# Mutating a minibinder against ribonuclease P protein

The target is the ribonuclease P protein component from Planctomycetota.

Target sequence: MKKNGHPKSARLCAGADFKAVLEHKLFARNGLMTLYAKPNADKKTRFGVSVSSKTASAVGRNRLKRLSREAFRLNRDAVRSNFDYLIIFSPLLSRSKSCDINKLSLKDVRGSFLELLERIYKRIEN

Starting minibinder: QNPDDRPNLEFLIGMADSYNDRFGGKEAARKMEALLKEAAADPSKADAIRDQILQVMKEDLAAQ

Predicted complex (target, then binder):
């Protein structure tokens, strides 16, 4: 598998595919986000990120989406192929006493993503 | 099913908002808002309401 072959078509775009990932009920969550996963047969891996307008301003939402896509890209060796993945950030982050959403770093998002990914894969194996 | 990840109101809001921000029309948003109000009033309905939210998505996509 080519390192440079991880294309932009890795985005989860269609509403039907979005619903299918949610309906599959394979997920893990923490205080920051929920990560969903669903096998997609022989299709290439796709990745979606959702941040509610109730969570952050448009600029803040775009920043979280960018951090999430970067976390996915930087951890591609840990990410299994032929899955659809969806991150949904908690809609209550704007009201969190323990989380300043405007100060979330790539390290925070990446750590959360890896934690949840490990928990999902553990469920698949067991 | 993972019992540690049982739906609560936060979970349901995340599902509904995620769909509506990208795909949902006004009618889907209205229906999901009503379902979220039911879940807030009676948390024991959260599992059933999750399935109803998925049904609203199905109907909305079919209408497009």
């Amino acid at each position: 598998m080519k390192k440079n072959g991880h294309p932009k078509s890795a985005r989860l775009c269609a509403g039907a595919d979005f619903k299918a990932v949610l309906e599959h009920k394979l997920f893990a969550r923490n205080g920051l986000m929920t990560l969903y996963a669903k096998p997609n047969a022989d299709k290439k891996t796709r990745f979606g990120v959702s941040v509610s307008s109730k969570t952050a301003s448009a600029v803040g939402r775009n920043r979280l989406k960018r951090l999430s896509r970067e976390a996915f890209r930087l951890n591609r060796d840990a990410v299994r192929s032929n899955f659809d993945y969806l991150i949904i950030f908690s809609p209550l982050l704007s009201r969190s006493k323990s989380c300043d959403i405007n100060k979330l770093s790539l390290k925070d998002v990446r750590g959360s993503f890896l934690e949840l990914l490990e928990r999902i894969y553990k469920r698949i194996e067991n | 099913q993972n019992p540690d990840d049982r739906p609560n109101l936060e979970f349901l809001i995340g599902m509904a908002d995620s769909y509506n921000d990208r795909f949902g029309g006004k009618e889907a948003a209205r229906k999901m808002e009503a379902l979220l109000k039911e879940a807030a009033a009676d948390p024991s309905k959260a599992d059933a309401i999750r399935d109803q939210i998925l049904q609203v998505m199905k109907e909305d996509l079919a209408a497009q």

Every structure and outcome here is a computed prediction, and no binding has been measured.

## E10D and S18N

What happens when the binder's first helix takes E10D and S18N together?

The variant is predicted to bind better and becomes the template, the design that receives further mutations. Asn18 keeps serine's hydrogen bond to target Ser50 and adds bonds to the backbone of Val51 and Ser52. The shorter Asp10 still touches target Leu92 but loses Ser90 and Pro91. Neither mutation can be credited alone.

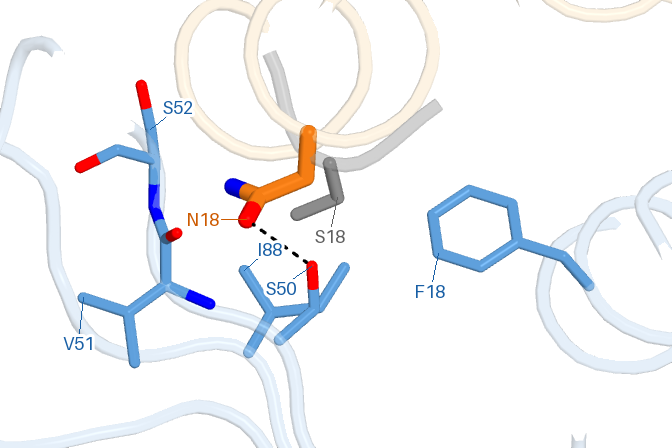
S18N beside target Ser50, Val51 and Ser52, with the old side chain gray, the new one orange and target residues blue. Dashes in these pictures mark polar contacts in a single prediction; a bond that most other predictions lack is treated as absent in the text.

## R22Y

How does R22Y, in the same helix, affect the design?

Predicted binding is far weaker, so Arg22 stays. The arginine only grazes target Leu12, Cys13, Phe18, Val49 and Ser50, whereas tyrosine hydrogen-bonds to target Lys65 and the Val51 backbone. Binder Asn8 loses a bond to target Arg29, and binder Asn18 loses contact with target Ile88, but these changes hardly explain so large a drop.

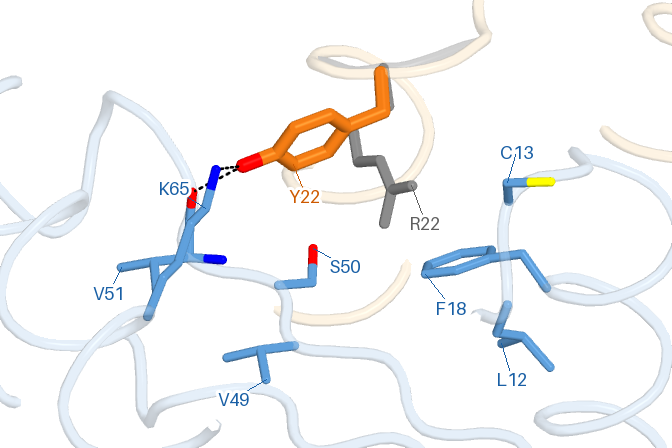
R22Y with target Leu12, Phe18, Val51 and Lys65.

## N18V

What does N18V do?

It scores below the template and is dropped. Valine rests against target Phe18, Ser50 and Ser52, but its hydrocarbon side chain makes none of asparagine's hydrogen bonds. This polar stretch of the target probably prefers a polar partner.

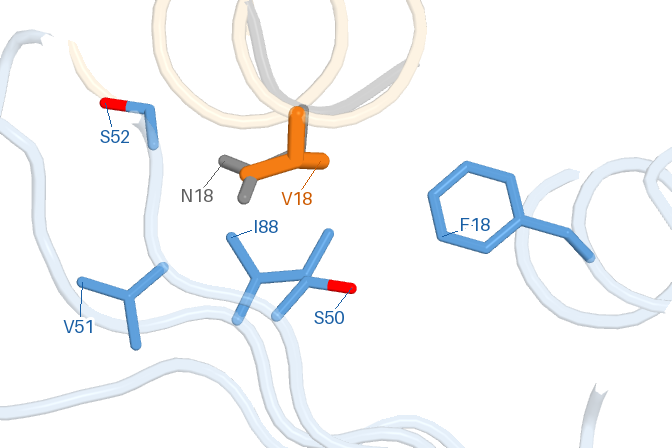
N18V beside target Phe18, Ser50 and Ser52.

## R50Y

How does R50Y, in the binder's third helix, fare?

It is expected to enhance affinity and is carried forward. Arg50 holds a positive charge close to the target's positive Lys25. Tyrosine keeps the contact with that lysine, adds packing against target Phe27 and hydrogen-bonds to the backbone of target Leu22. Relief from repulsion and the ring's new contacts probably both contribute.

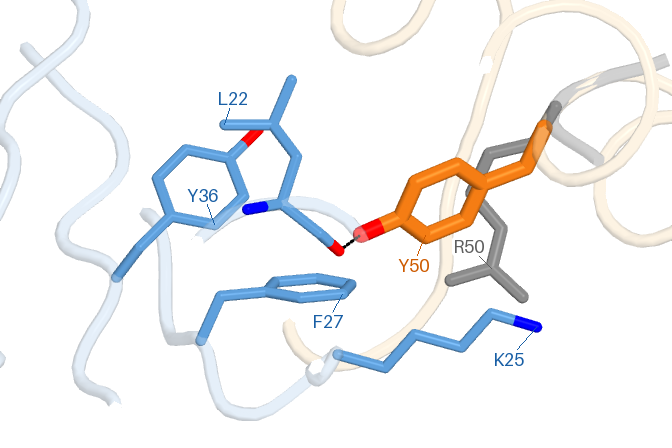
R50Y with target Leu22, Lys25 and Phe27.

## I13L

What follows from I13L in the first helix?

Predicted binding is about the same, and Ile13 remains. Leucine gives up most of isoleucine's contact with target Pro91, while binder Asp10 gains contacts with target Ser90, Pro91 and Leu92, which may compensate.

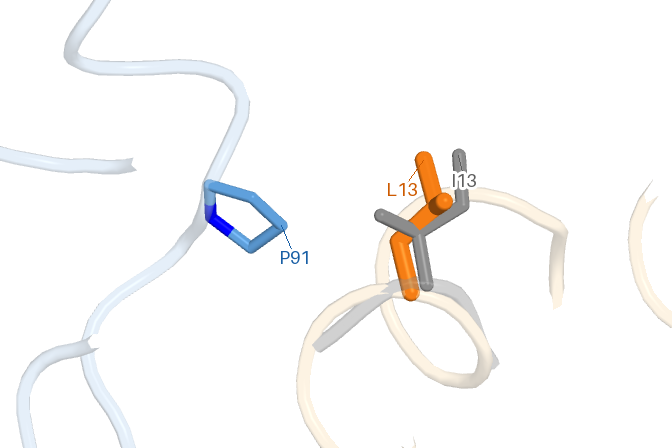
I13L beside target Pro91.

## Y19F and D21I

How do Y19F and D21I perform as a pair?

The variant is a much poorer predicted binder, and neither mutation is kept. Phe19 lies against target Phe18, as tyrosine does. Ile21, however, loses aspartate's contact with target Ser52 and its hydrogen bonds to the side chain and backbone of Ser53. That loss is the likelier cause, though the pairing leaves it unproven.

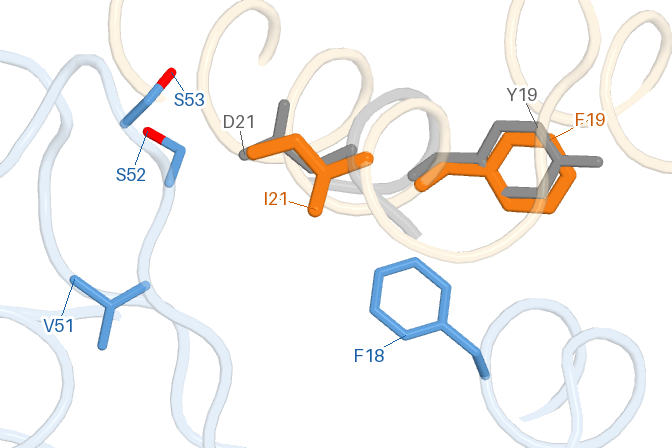
Y19F and D21I with target Phe18, Ser52 and Ser53.

## D4E and D21E

What if D4E and D21E lengthen two acidic side chains?

The variant scores level with the template, which keeps both aspartates. Glu21 preserves the hydrogen bonds to target Ser53, consistent with their mattering more than side-chain length. In the binder's opening loop, Glu4 keeps a backbone bond to target Arg29 but loses the salt bridge to target Arg119.

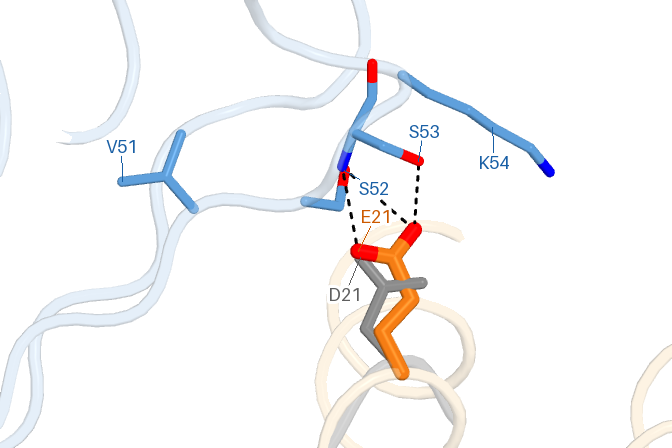
D21E beside target Ser52 and Ser53.

## D10Y

What comes of adding an aromatic ring with D10Y?

Expected affinity hardly moves, so Asp10 stays. Tyrosine keeps the contact with target Leu92 and reaches target Arg95 with a hydrogen bond. An added bond need not bring a net gain, perhaps because it replaces bonds to water.

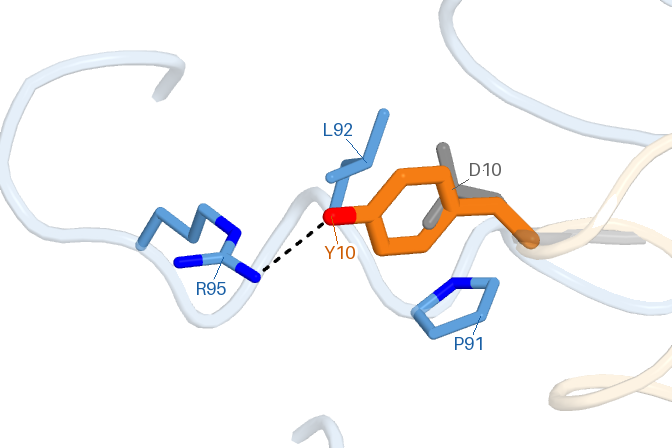
D10Y with target Pro91, Leu92 and Arg95.

## F11V

How does the design respond when F11V removes a ring from the first helix?

It is predicted to bind better, and Val11 joins the template. Phe11 lies against target Phe27, Arg29, Thr34 and Tyr36, all of which valine scarcely reaches. Meanwhile, binder Pro7 settles against target Phe27, and binder Asp10 gains a hydrogen bond to target Ser90 and contact with Pro91. The bulky ring may keep its neighbours from seating well, despite its own contacts.

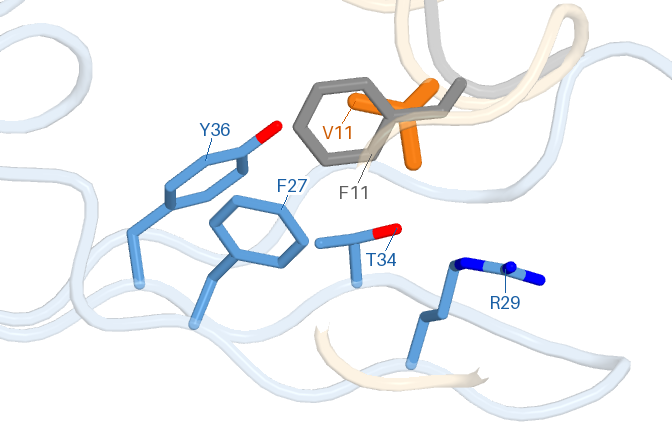
F11V facing target Phe27, Arg29, Thr34 and Tyr36.

## P3A

What is the effect of P3A in the opening loop?

Predicted binding is essentially unchanged, and Pro3 is retained. Alanine loses the bond from proline's backbone to target Arg29, and binder Asp5 loses its salt bridge to target Arg119. Both links appear dispensable.

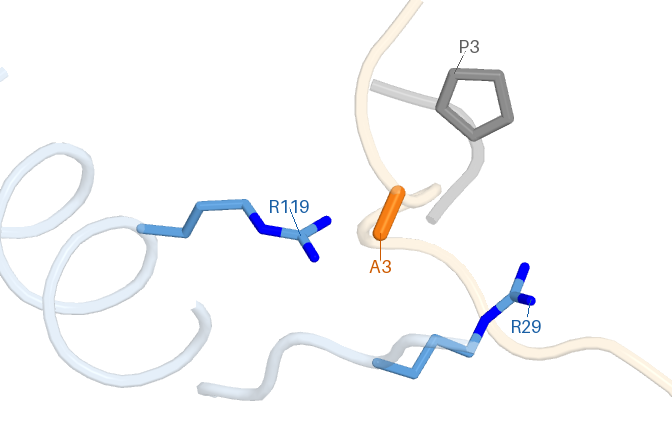
P3A near target Arg29 and Arg119, with the old binder superimposed on the new pose.

## D5E

Where does D5E leave the design?

It scores alongside the template and is not adopted. Either acid forms salt bridges with target Arg119 and Arg123, and glutamate's extra contact with target Ala28 brings no evident benefit.

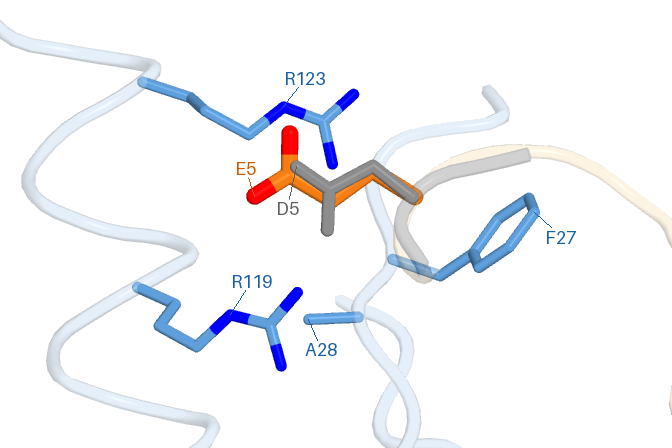
D5E with target Ala28, Arg119 and Arg123.

## N18Q

What happens when N18Q extends the amide side chain by one carbon?

The mutation is expected to reduce affinity, so Asn18 stays. Glutamine still hydrogen-bonds to target Ser50 and the Val51 backbone, and it adds packing against target Val51 and Ile88. However, it loses the backbone bond to target Ser52, a residue that binder Asp21 also stops resting against. The longer side chain may crowd the site.

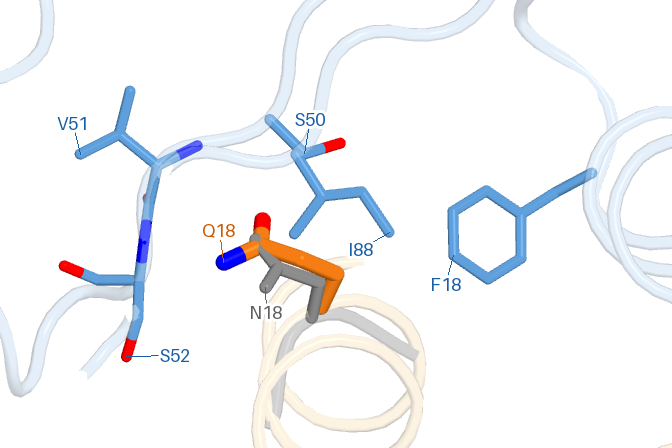
N18Q among target Ser50, Val51, Ser52 and Ile88.

## D4N

What does removing a charge with D4N do?

The variant is a comparable predicted binder, and the template keeps Asp4. The salt bridge to target Arg29 becomes a hydrogen bond, suggesting that a neutral polar group is enough here.

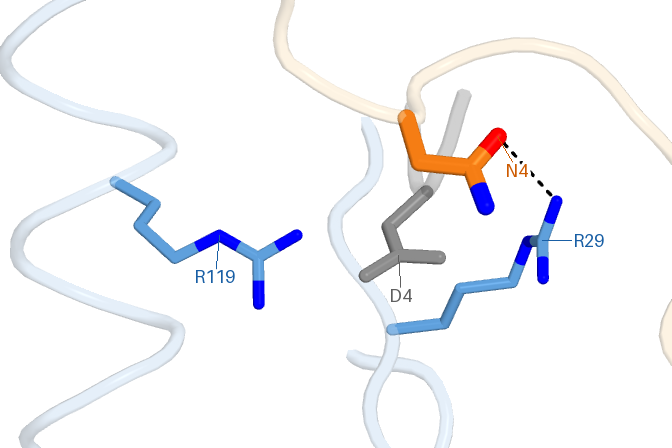
D4N near target Arg29 and Arg119.

## R6S and V11D

How does the combination of R6S and V11D compare?

Predicted binding is similar, and neither is carried forward. Ser6 bonds to target Arg29 through its backbone, just as arginine does. Asp11 gains a salt bridge to target Arg29 and a hydrogen bond to Thr34, but binder Asp5 loses its bridges to target Arg119 and Arg123. The gains and losses may cancel.

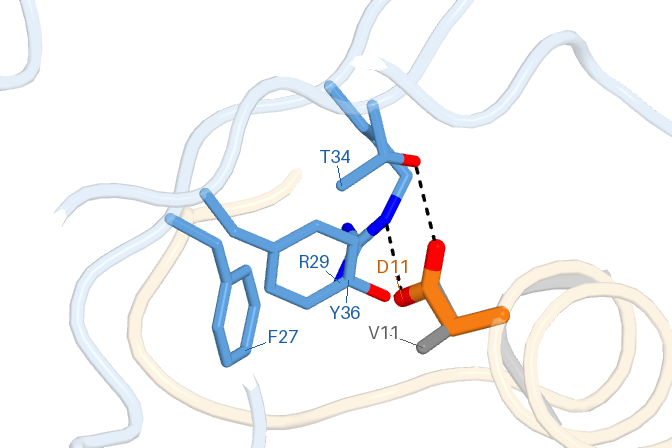
V11D beside target Arg29 and Thr34.

## N8D

What results from placing another acid in the loop with N8D?

Expected affinity holds steady, and Asn8 remains. Aspartate turns a simple contact with target Arg29 into a salt bridge, while the backbone of binder Arg6 loses its bond to that residue. The loop seems to trade one link for another.

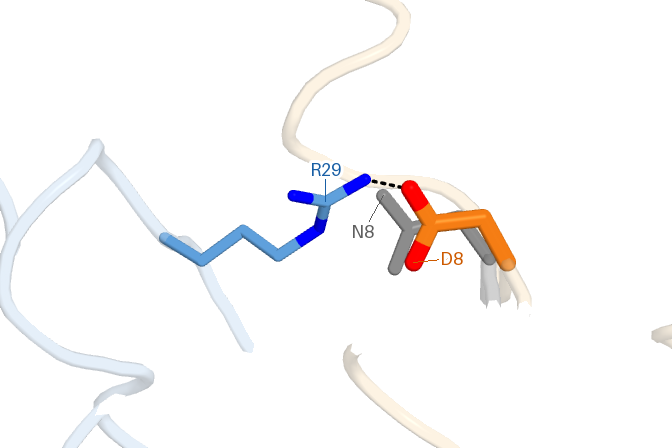
N8D beside target Arg29.

## N18S

What if N18S restores the starting serine?

The variant scores about the same as the template, which keeps Asn18. Serine retains the hydrogen bond to target Ser50 and the contact with target Phe18, but loses the backbone bonds to Val51 and Ser52. Those bonds therefore seem unnecessary in this template, a reason for caution in crediting the earlier paired gain to S18N.

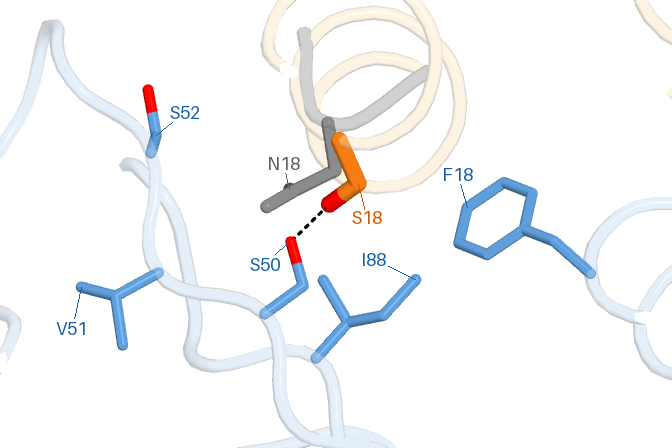
N18S with target Phe18, Ser50, Val51 and Ser52.

## I13N

How does the polar substitution I13N fare?

It is predicted to bind about as well, and Ile13 stays. Asparagine only brushes target Pro91, and binder Asp10 also loses contact with that proline. Together with I13L, this suggests that close packing there contributes little.

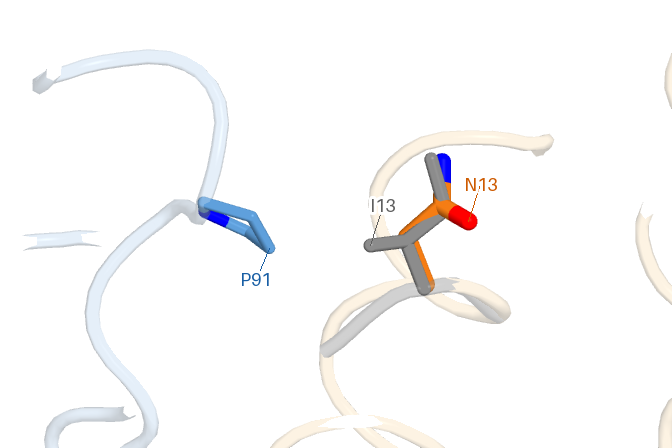
I13N beside target Pro91.

## The design with E10D, F11V, S18N and R50Y

The best design overall carries these four mutations. It is predicted to bind far better than the starting minibinder, and its interface is modelled with confidence.

Final sequence: QNPDDRPNLDVLIGMADNYNDRFGGKEAARKMEALLKEAAADPSKADAIYDQILQVMKEDLAAQ

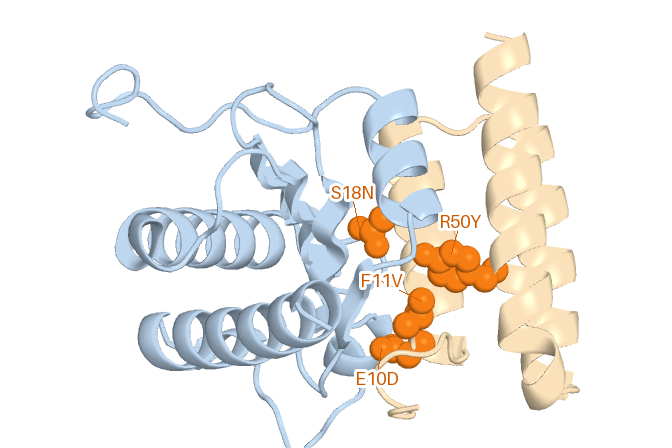
The whole final complex, with the target pale blue, the binder pale orange and the side chains changed by E10D, F11V, S18N and R50Y as orange spheres.

## What this target wants from a binder

The predictions favor polar partners for the target stretch from Ser50 to Ser53. Binder position 18 suits a compact hydrogen-bonding residue, asparagine or serine, over valine or the longer glutamine. Position 21 appears to suit either acid, though the evidence comes from paired mutations. Binder Arg22 is worth keeping despite its faint contacts.

At binder position 50, the predictions favor tyrosine against target Leu22, Lys25 and Phe27, and at position 11 they favor a small side chain. Binder Met15, Phe23, Leu54, Met57 and Leu61 supply hydrophobic packing along the target from Cys13 to Glu23, while binder Asp17 and Asp51 pair with target Lys54 and Lys25, respectively. Those roles rest on modelled contacts alone. The binder's opening loop and positions 10 and 13 tolerate the substitutions tried, and extra polar contacts there bring no clear gain.

The predictions argue against a positive charge at binder position 50, a bulky ring at 11, tyrosine at 22 and, probably, a hydrophobic side chain at 21.